# Design review: a minibinder against a DUF721 domain-containing protein

Target, from a DUF721 domain-containing protein of Saganbacteria: MTELLKNIFCDSKLLKCLNGVLLWEKVVNKKIAKHTQAVKILNKVLYVVADSSVWAQELNFLKREIIDKINKEANEILVKDIRFKVGGLD

Starting minibinder, 70 residues: HFSEWKILKKIFKILQDFFKKYDDEEIKKNKRLRRRFKRFLLRKLRKNRHKISDEYFDEFSRILHKIFDA

Modelled complex:
């Protein structure tokens, strides 16, 4: 990440959260990414849509590991919880 | 509801890819590149104005100016 982006992340919670949402696809494997869509981060909760209840349930068991990977990649405590909803993917 | 985050996420991804393609020195030295890319992103943001809250539109616009006018 460039110095320009680092300075802006210090000034913008919105950009930090948008970066965190994009980190979902980076930290989960491709199979998980194919069946999910990270939507937003509000109050340190990452909201994710899964395309089936089976995927939502499976990922709920894995969420602590995923949270740790996201925060490590972001180099800060950006996410404290993940909430899954079943729905259509865009 | 979720559509504004979809739009903002897409625009932010374009911004990230720009900073992966060009390093800080290239961006600092080239005013024409900064002006063109800022204008491109602002156009995308404005095209979707009706789908984005005032708060997020103003914040993202502020950030784009801060990045590319500095």
């Amino acid at each position: 990440m460039t110095e320009l982006l680092k300075n802006i992340f210090c000034d913008s919670k919105l950009l930090k959260c948008l970066n965190g949402v994009l980190l979902w696809e980076k930290v989960v494997n491709k199979k998980i990414a194919k069946h999910t869509q990270a939507v937003k981060i509000l109050n340190k909760v990452l909201y994710v849509v899964a395309d089936s209840s089976v995927w939502a349930q499976e990922l709920n068991f894995l969420k602590r590991e995923i949270i740790d990977k996201i925060n490590k990649e972001a180099n800060e405590i950006l996410v404290k919880d993940i909430r899954f909803k079943v729905g259509g993917l865009d | 509801h979720f559509s504004e985050w979809k739009i903002l996420k897409k625009i932010f991804k374009i911004l990230q890819d720009f900073f992966k393609k060009y390093d800080d020195e290239e961006i600092k030295k080239n005013k024409r590149l900064r002006r063109r890319f800022k204008r491109f992103l602002l156009r995308k943001l404005r095209k979707n104005r009706h789908k984005i809250s005032d708060e997020y539109f103003d914040e993202f616009s502020r950030i784009l100016h801060k990045i590319f006018d500095a």

The site was a largely helical, hydrophobic surface built from target Leu4, Leu5, Ile8, Phe9, Leu14, Leu15, Leu18, Val21 and Leu22. Target Thr2, Asp11, Ser12, Asn19 and Asp90 offered polar partners. The starting binder, which served as the first lead, met this surface mainly with helices 1 and 4. All structures and binding outcomes here were computed, not measured.

## 1. Lys9Pro, Gln16His, Phe60Pro

The verdict on Lys9Pro, Gln16His and Phe60Pro was severely impaired predicted binding. Binder Lys9 had rested on target Val21 and Leu22, binder Gln16 had hydrogen-bonded to target Asn19, and binder Phe60 had covered target Leu15 and Leu18. The variant could not be placed reliably, probably because prolines disrupted both contact helices.

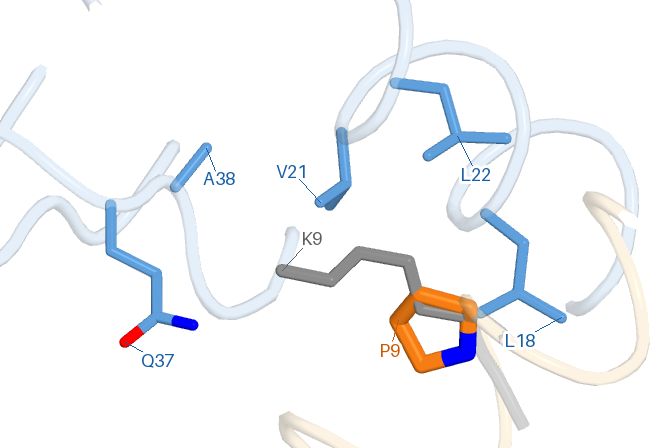
Lys9Pro laid onto the earlier pose, with the old side chain gray, the new one orange, and target Leu18, Val21, Leu22, Gln37 and Ala38 blue. The close-ups each come from a single predicted structure, whose polar contacts are dashed; the text follows the consensus of the predictions, so the two can differ.

## 2. Phe19Met, Ile63Arg

With Phe19Met and Ile63Arg, the design was predicted to bind about as well as before, and the lead was unchanged. Binder Met19 kept target Leu4 and Leu5 but lost Thr2. Binder Arg63 gave up target Ile8, still reached Ser12 and Leu15, and formed a salt bridge and a backbone hydrogen bond with Asp11. These polar gains may have offset the lost packing.

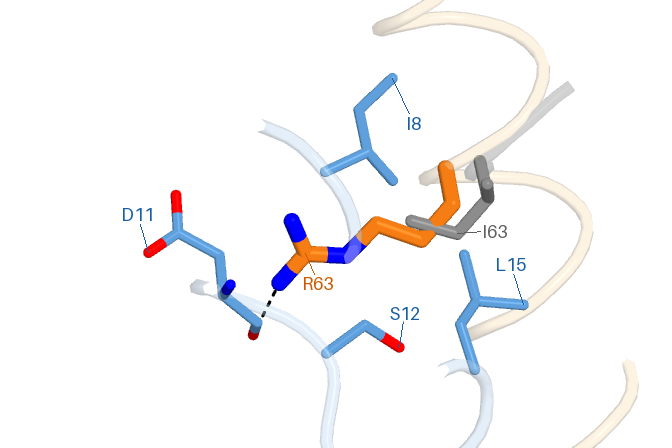
Ile63Arg with target Ile8, Asp11, Ser12 and Leu15.

## 3. Lys13Pro, Ile63Arg

After Lys13Pro and Ile63Arg, modelled binding fell far below that of the current lead. No dependable pose emerged. Since Arg63 had been tolerated in design 2, the likelier cause was proline, which cannot donate a backbone hydrogen bond, entering binder helix 1 where Lys13 had met target Leu22.

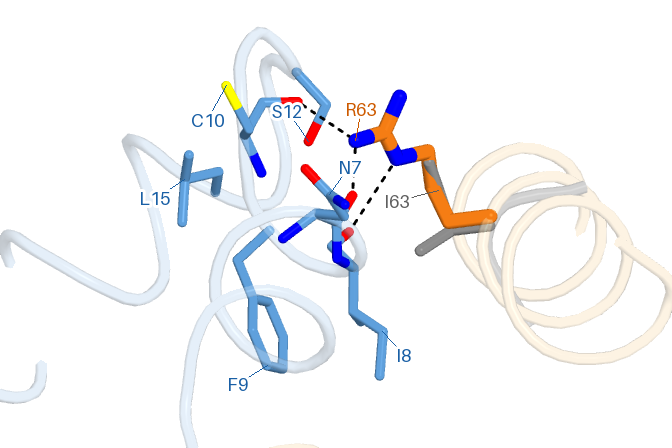
Ile63Arg with target Ile8, Phe9, Ser12 and Leu15.

## 4. Lys9Leu, Phe12Tyr, Tyr56Asn

Lys9Leu, Phe12Tyr and Tyr56Asn improved predicted affinity, and this design became the current lead. Binder Leu9 traded a hydrogen bond to the target Ala38 backbone for contact with target Leu18, keeping Val21 and Leu22. Binder Tyr12 lost target Phe9 but stayed against Leu15, Leu18 and Leu22 and added a hydrogen bond to Asn19.

Binder Asn56 still met target Leu14, while binder Trp5 left that leucine and binder Phe60 shifted onto it from target Leu15. An aliphatic side chain among leucines and a hydroxyl beside an amide both plausibly helped, though neither was tested alone.

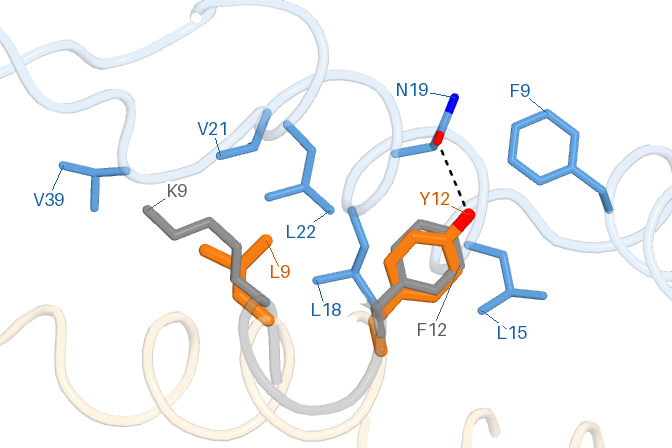
Phe12Tyr and Lys9Leu with target Leu15, Leu18, Asn19, Val21 and Leu22.

## 5. Gln16Leu, Ile67Leu

Owing to Gln16Leu and Ile67Leu, the modelled complex strengthened, and both were carried forward. Binder Ile67 had reached only target Ile8, whereas leucine also covered Leu4 and Leu5. Binder Leu16 gave up the hydrogen bond to target Asn19 and merely grazed the surface. Wider hydrophobic coverage from position 67 may have outweighed that loss.

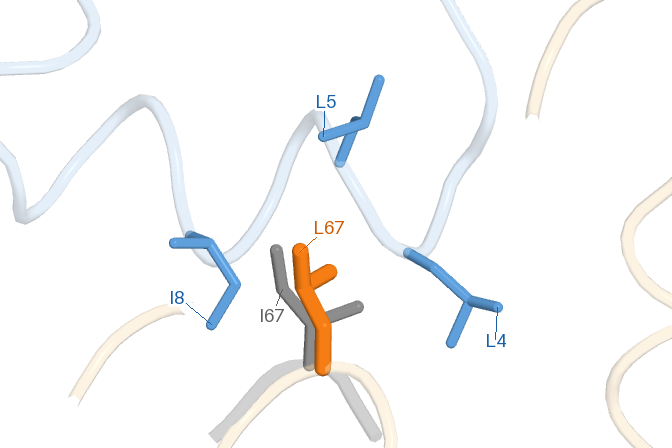
Ile67Leu with target Leu4, Leu5 and Ile8.

## 6. Tyr12Glu, Ile27Tyr

The Tyr12Glu and Ile27Tyr variant was predicted to be a much poorer binder. Binder Glu12 hydrogen-bonded to the target Asn19 backbone but packed only against Leu18, leaving Leu15 and Leu22. Binder position 27 met target Leu4 either way, so suspicion fell on replacing an aromatic ring with a charge among leucines.

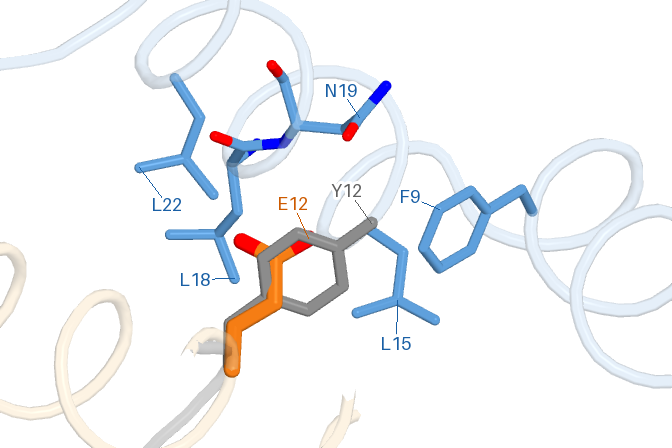
Tyr12Glu with target Phe9, Leu15, Leu18, Asn19 and Leu22.

## 7. Leu8Met, Phe19Leu, Glu59Tyr

For Leu8Met, Phe19Leu and Glu59Tyr, the computed verdict was a greatly impaired binder. Binder Leu19 lost target Thr2 and Leu4, keeping Leu5 and picking up Met1. Binder Met8 added target Leu14 as binder Phe60 lost it, and binder Tyr59 preserved the hydrogen bond to target Ser12. These modest shifts did not clearly explain so large a drop.

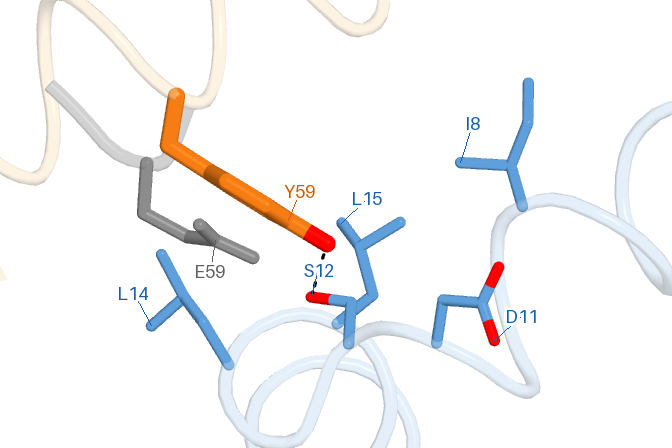
Glu59Tyr with target Asp11, Ser12, Leu14 and Leu15.

## 8. Leu8Arg, Arg62Asn, Ile63Glu

With Leu8Arg, Arg62Asn and Ile63Glu, the design ended up binding far worse in the prediction. Its placement was too uncertain to interpret. Binder Leu8 had sat against target Leu18, an awkward neighbour for a charge. Removing binder Arg62 and adding Glu63 also made the surface facing target Asp11 more negative, so repulsion may have contributed where arginine had been tolerated.

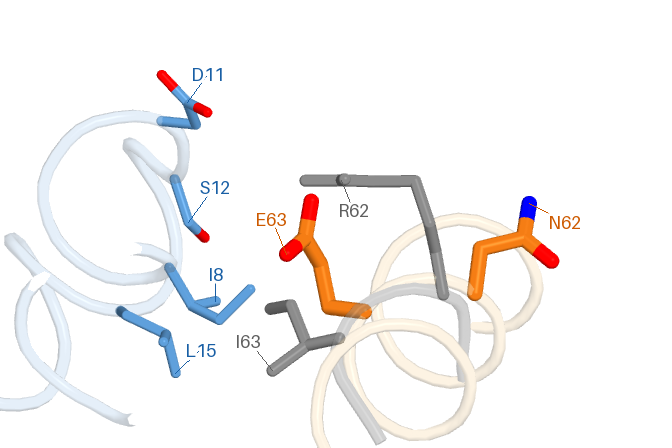
Ile63Glu and Arg62Asn laid onto the earlier pose, with target Ile8, Asp11, Ser12 and Leu15.

## 9. Phe2Pro, Leu9Ile, Leu67Ile

After Phe2Pro, Leu9Ile and Leu67Ile, modelled binding hardly moved, and the current lead was kept. Binder Pro2 let go of target Val39 and Lys40, binder Ile9 lost target Leu22, and binder Ile67 retained only target Ile8. Binder Trp5 gained target Val21. Tolerance of these losses cautioned against crediting design 5 to Leu67 alone.

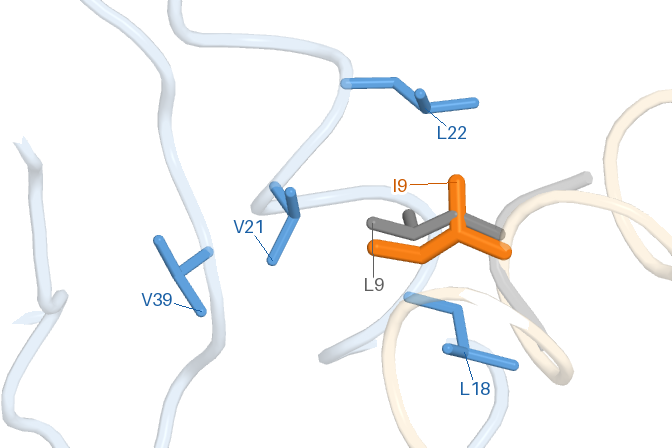
Leu9Ile with target Leu18, Val21, Leu22 and Val39.

## 10. Tyr12Leu, Ile27Leu, Phe60Glu

Tyr12Leu, Ile27Leu and Phe60Glu sharply diminished predicted affinity. Binder Leu12 gained target Phe9 but lost Leu15 and the Asn19 hydrogen bond, and binder Leu27 slipped off target Leu4. Binder Glu60 only brushed target Leu14 and Leu18, which phenylalanine had covered. A carboxylate probably suited that nonpolar patch poorly.

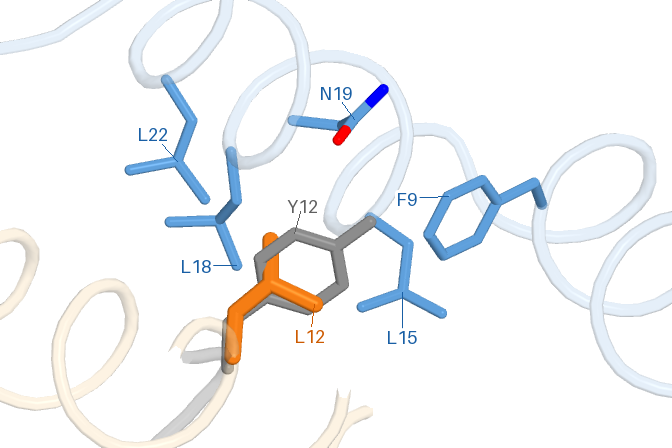
Tyr12Leu with target Phe9, Leu15, Leu18, Asn19 and Leu22.

## 11. Tyr12Trp, Asp24Ala, Ile63Leu

Owing to Tyr12Trp, Asp24Ala and Ile63Leu, the modelled complex weakened greatly. Binder Trp12 kept tyrosine's packing partners and added target Phe9, but lacked the hydrogen bond to Asn19. Binder Ala24 lost the hydrogen bonds to target Thr2 and the Glu3 backbone. Binder Leu63 held target Leu15 but not Ile8 or Ser12. Any of these losses could have mattered.

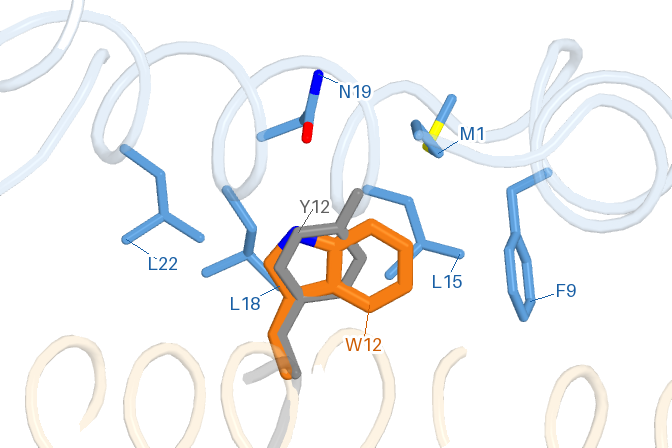
Tyr12Trp with target Phe9, Leu15, Leu18, Asn19 and Leu22.

## 12. Leu8Phe, Lys13Gln, Leu67Glu

With Leu8Phe, Lys13Gln and Leu67Glu, the design ranked far below the current lead in predicted binding. Binder Phe8 added target Leu14, while binder Gln13 scarcely reached target Leu22. Binder Glu67 lost target Leu4 and Leu5, but so had isoleucine in design 9. Its charge, or the extra bulk at binder position 8, was therefore a likelier explanation.

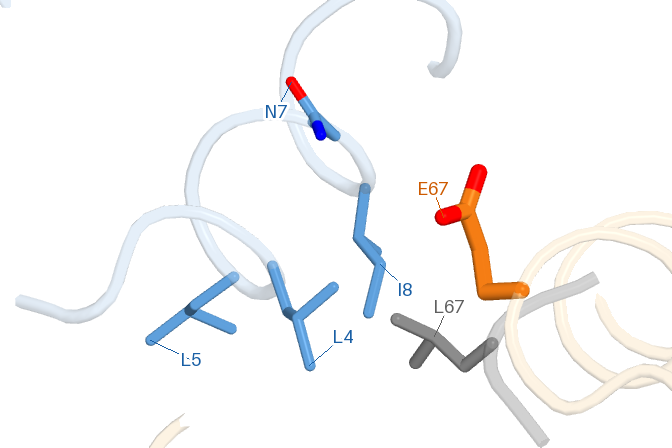
Leu67Glu with target Leu4, Leu5, Asn7 and Ile8.

## 13. Tyr12Arg, Asp24Arg

The verdict on Tyr12Arg and Asp24Arg was heavily impaired predicted binding. Binder Arg12 still hydrogen-bonded to target Asn19 but left Leu15 and Leu22. Binder Arg24 touched target Leu4 without aspartate's hydrogen bonds. Keeping the bond to target Asn19 was evidently not enough to compensate.

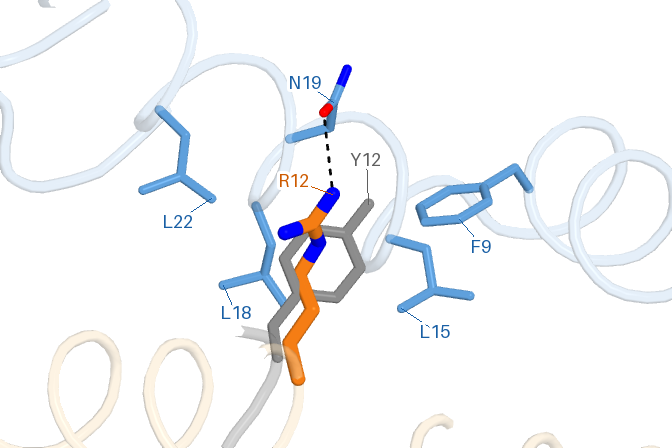
Tyr12Arg with target Phe9, Leu15, Leu18, Asn19 and Leu22.

## 14. Phe2Pro, Ile11Leu, Lys44Ile

With Phe2Pro, Ile11Leu and Lys44Ile, the design was predicted to bind better and became the current lead. None of the new residues made lasting contact with the target, and binder Pro2 again released target Val39 and Lys40. Elsewhere, binder Trp5 gained target Val21, binder Asp24 added a hydrogen bond to the target Leu4 backbone, and binder Lys6 lost its packing against target Asp90.

The contacts did not readily explain the gain. The substitutions may have acted indirectly, through the arrangement of the binder's helices.

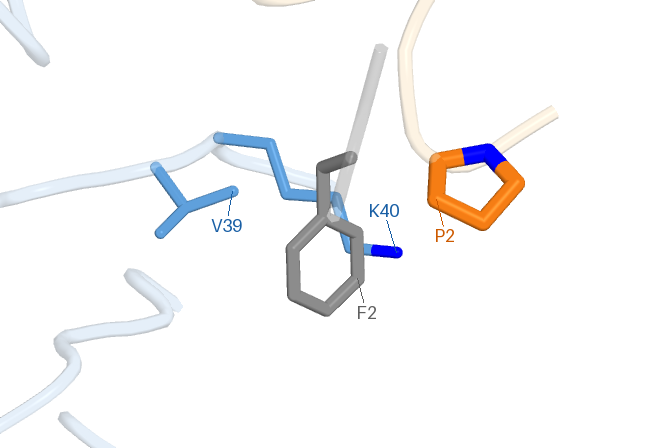
Phe2Pro with target Val39 and Lys40.

## 15. Leu9Glu, Leu16Ala, Arg62Ile

After Leu9Glu, Leu16Ala and Arg62Ile, modelled binding moved steeply downward. Binder Glu9 kept target Leu22 but lost Leu18 and Val21, while binder positions 16 and 62 gave up only glancing contacts. Packing on target Leu4 and Leu18 also thinned elsewhere. Glutamate probably fitted this hydrophobic patch poorly, lacking even the long aliphatic stem of the original lysine.

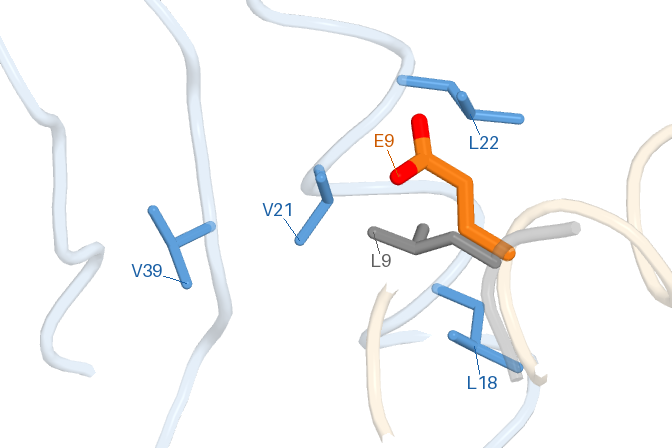
Leu9Glu with target Leu18, Val21, Leu22 and Val39.

## 16. Leu8Met, Asn56Asp

Leu8Met and Asn56Asp diminished predicted affinity relative to the current lead. Binder Met8 kept target Leu18, but binder Asp56 only skimmed target Leu14, perhaps because its charge favored solvent. Binder Trp5 and Phe60 also lost target Val21 and Leu18, respectively, which suggested a wider loosening.

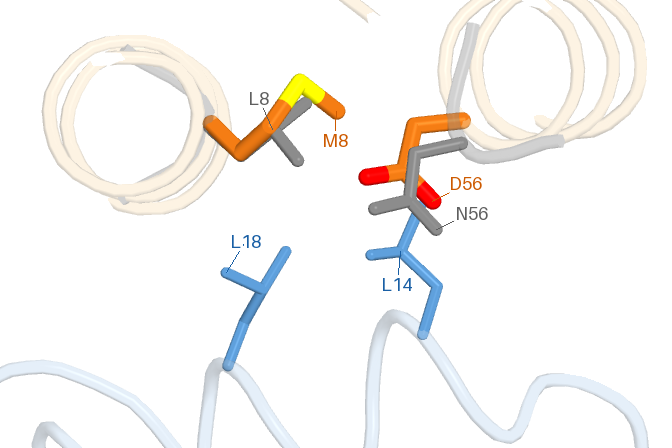
Leu8Met and Asn56Asp with target Leu14 and Leu18.

## 17. Asp24Arg, Lys66Gly

Owing to Asp24Arg and Lys66Gly, the computed complex weakened. Binder Asp24 had hydrogen-bonded to target Thr2 and the backbone of Glu3 and Leu4. Arginine, whose side chain donates hydrogen bonds rather than accepting them, kept none of these, and binder Phe19 and Ile27 lost target Leu4. Binder Gly66 nearly lost target Ile8 and may also have destabilized helix 4.

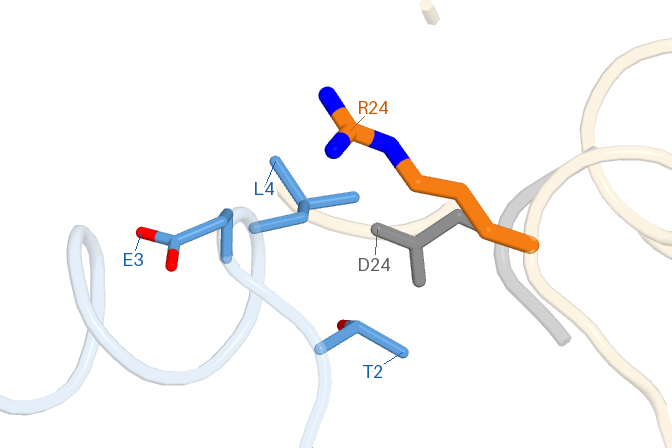
Asp24Arg with target Thr2, Glu3 and Leu4.

## 18. Leu9Tyr, Lys66Gln, Leu67Phe

With Leu9Tyr, Lys66Gln and Leu67Phe, expected binding ranked far below that of the current lead. Binder Tyr9 lost target Leu18, binder Gln66 left target Ile8, and binder Phe67 lost target Leu4 and Leu5. Contacts also shifted around binder Trp5 and Phe19, suggesting that the larger rings altered how the helices sat.

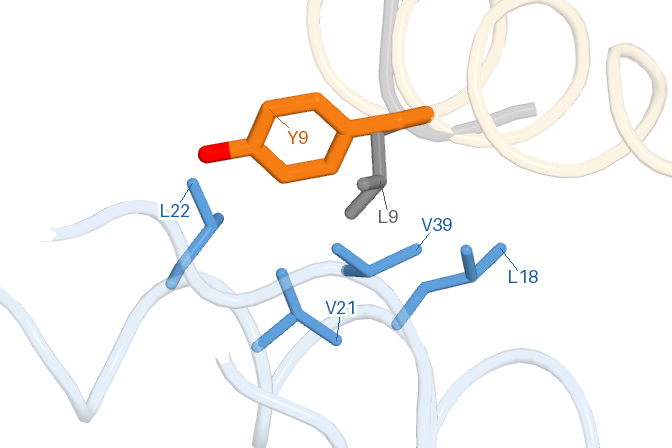
Leu9Tyr with target Leu18, Val21, Leu22 and Val39.

## The final design and what the target wants

Design 14 was the best overall, with predicted binding far better than at the start. It carried Phe2Pro, Lys9Leu, Ile11Leu, Phe12Tyr, Gln16Leu, Lys44Ile, Tyr56Asn and Ile67Leu.

Final sequence: HPSEWKILLKLYKILLDFFKKYDDEEIKKNKRLRRRFKRFLLRILRKNRHKISDENFDEFSRILHKLFDA

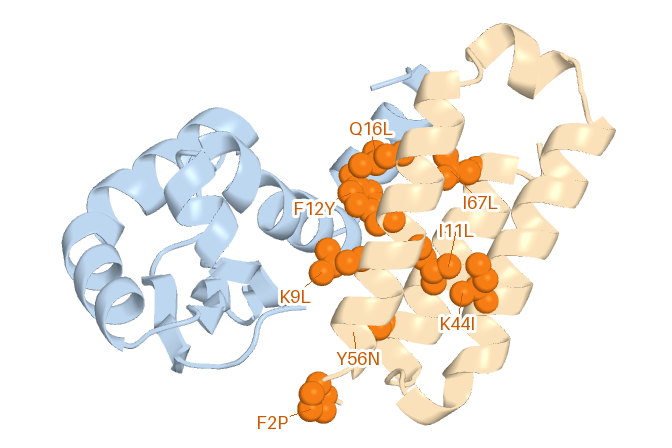
The final complex, with the target pale blue, the binder pale orange and side chains that differ from the start as orange spheres.

Because substitutions always came in groups, the preferences at single positions remained inferences. On binder helix 1, the predictions favored Trp5, Leu8 and a branched aliphatic residue at position 9 over the target's Leu18, Val21 and Leu22 patch. At binder position 12 they favored tyrosine, which combined broad leucine packing with a hydrogen bond to target Asn19. Binder Lys6 supplied a salt bridge to target Asp90.

At the target's N-terminus, they favored a short hydrogen-bond acceptor, binder Asp24, supported by hydrophobic Phe19 and Ile27. On binder helix 4, they favored Phe60, Ile63 and an aliphatic residue at 67 for packing, though arginine was tolerated at 63. Neutral binder Asn56 lay beside target Leu14, and binder Glu59 hydrogen-bonded to target Ser12.

The predictions disfavored designs with proline inside the contact helices, acidic residues at binder positions 9, 12, 56, 60, 63 or 67, aromatic rings at 9 and 67, or replacements for Leu8 or Asp24.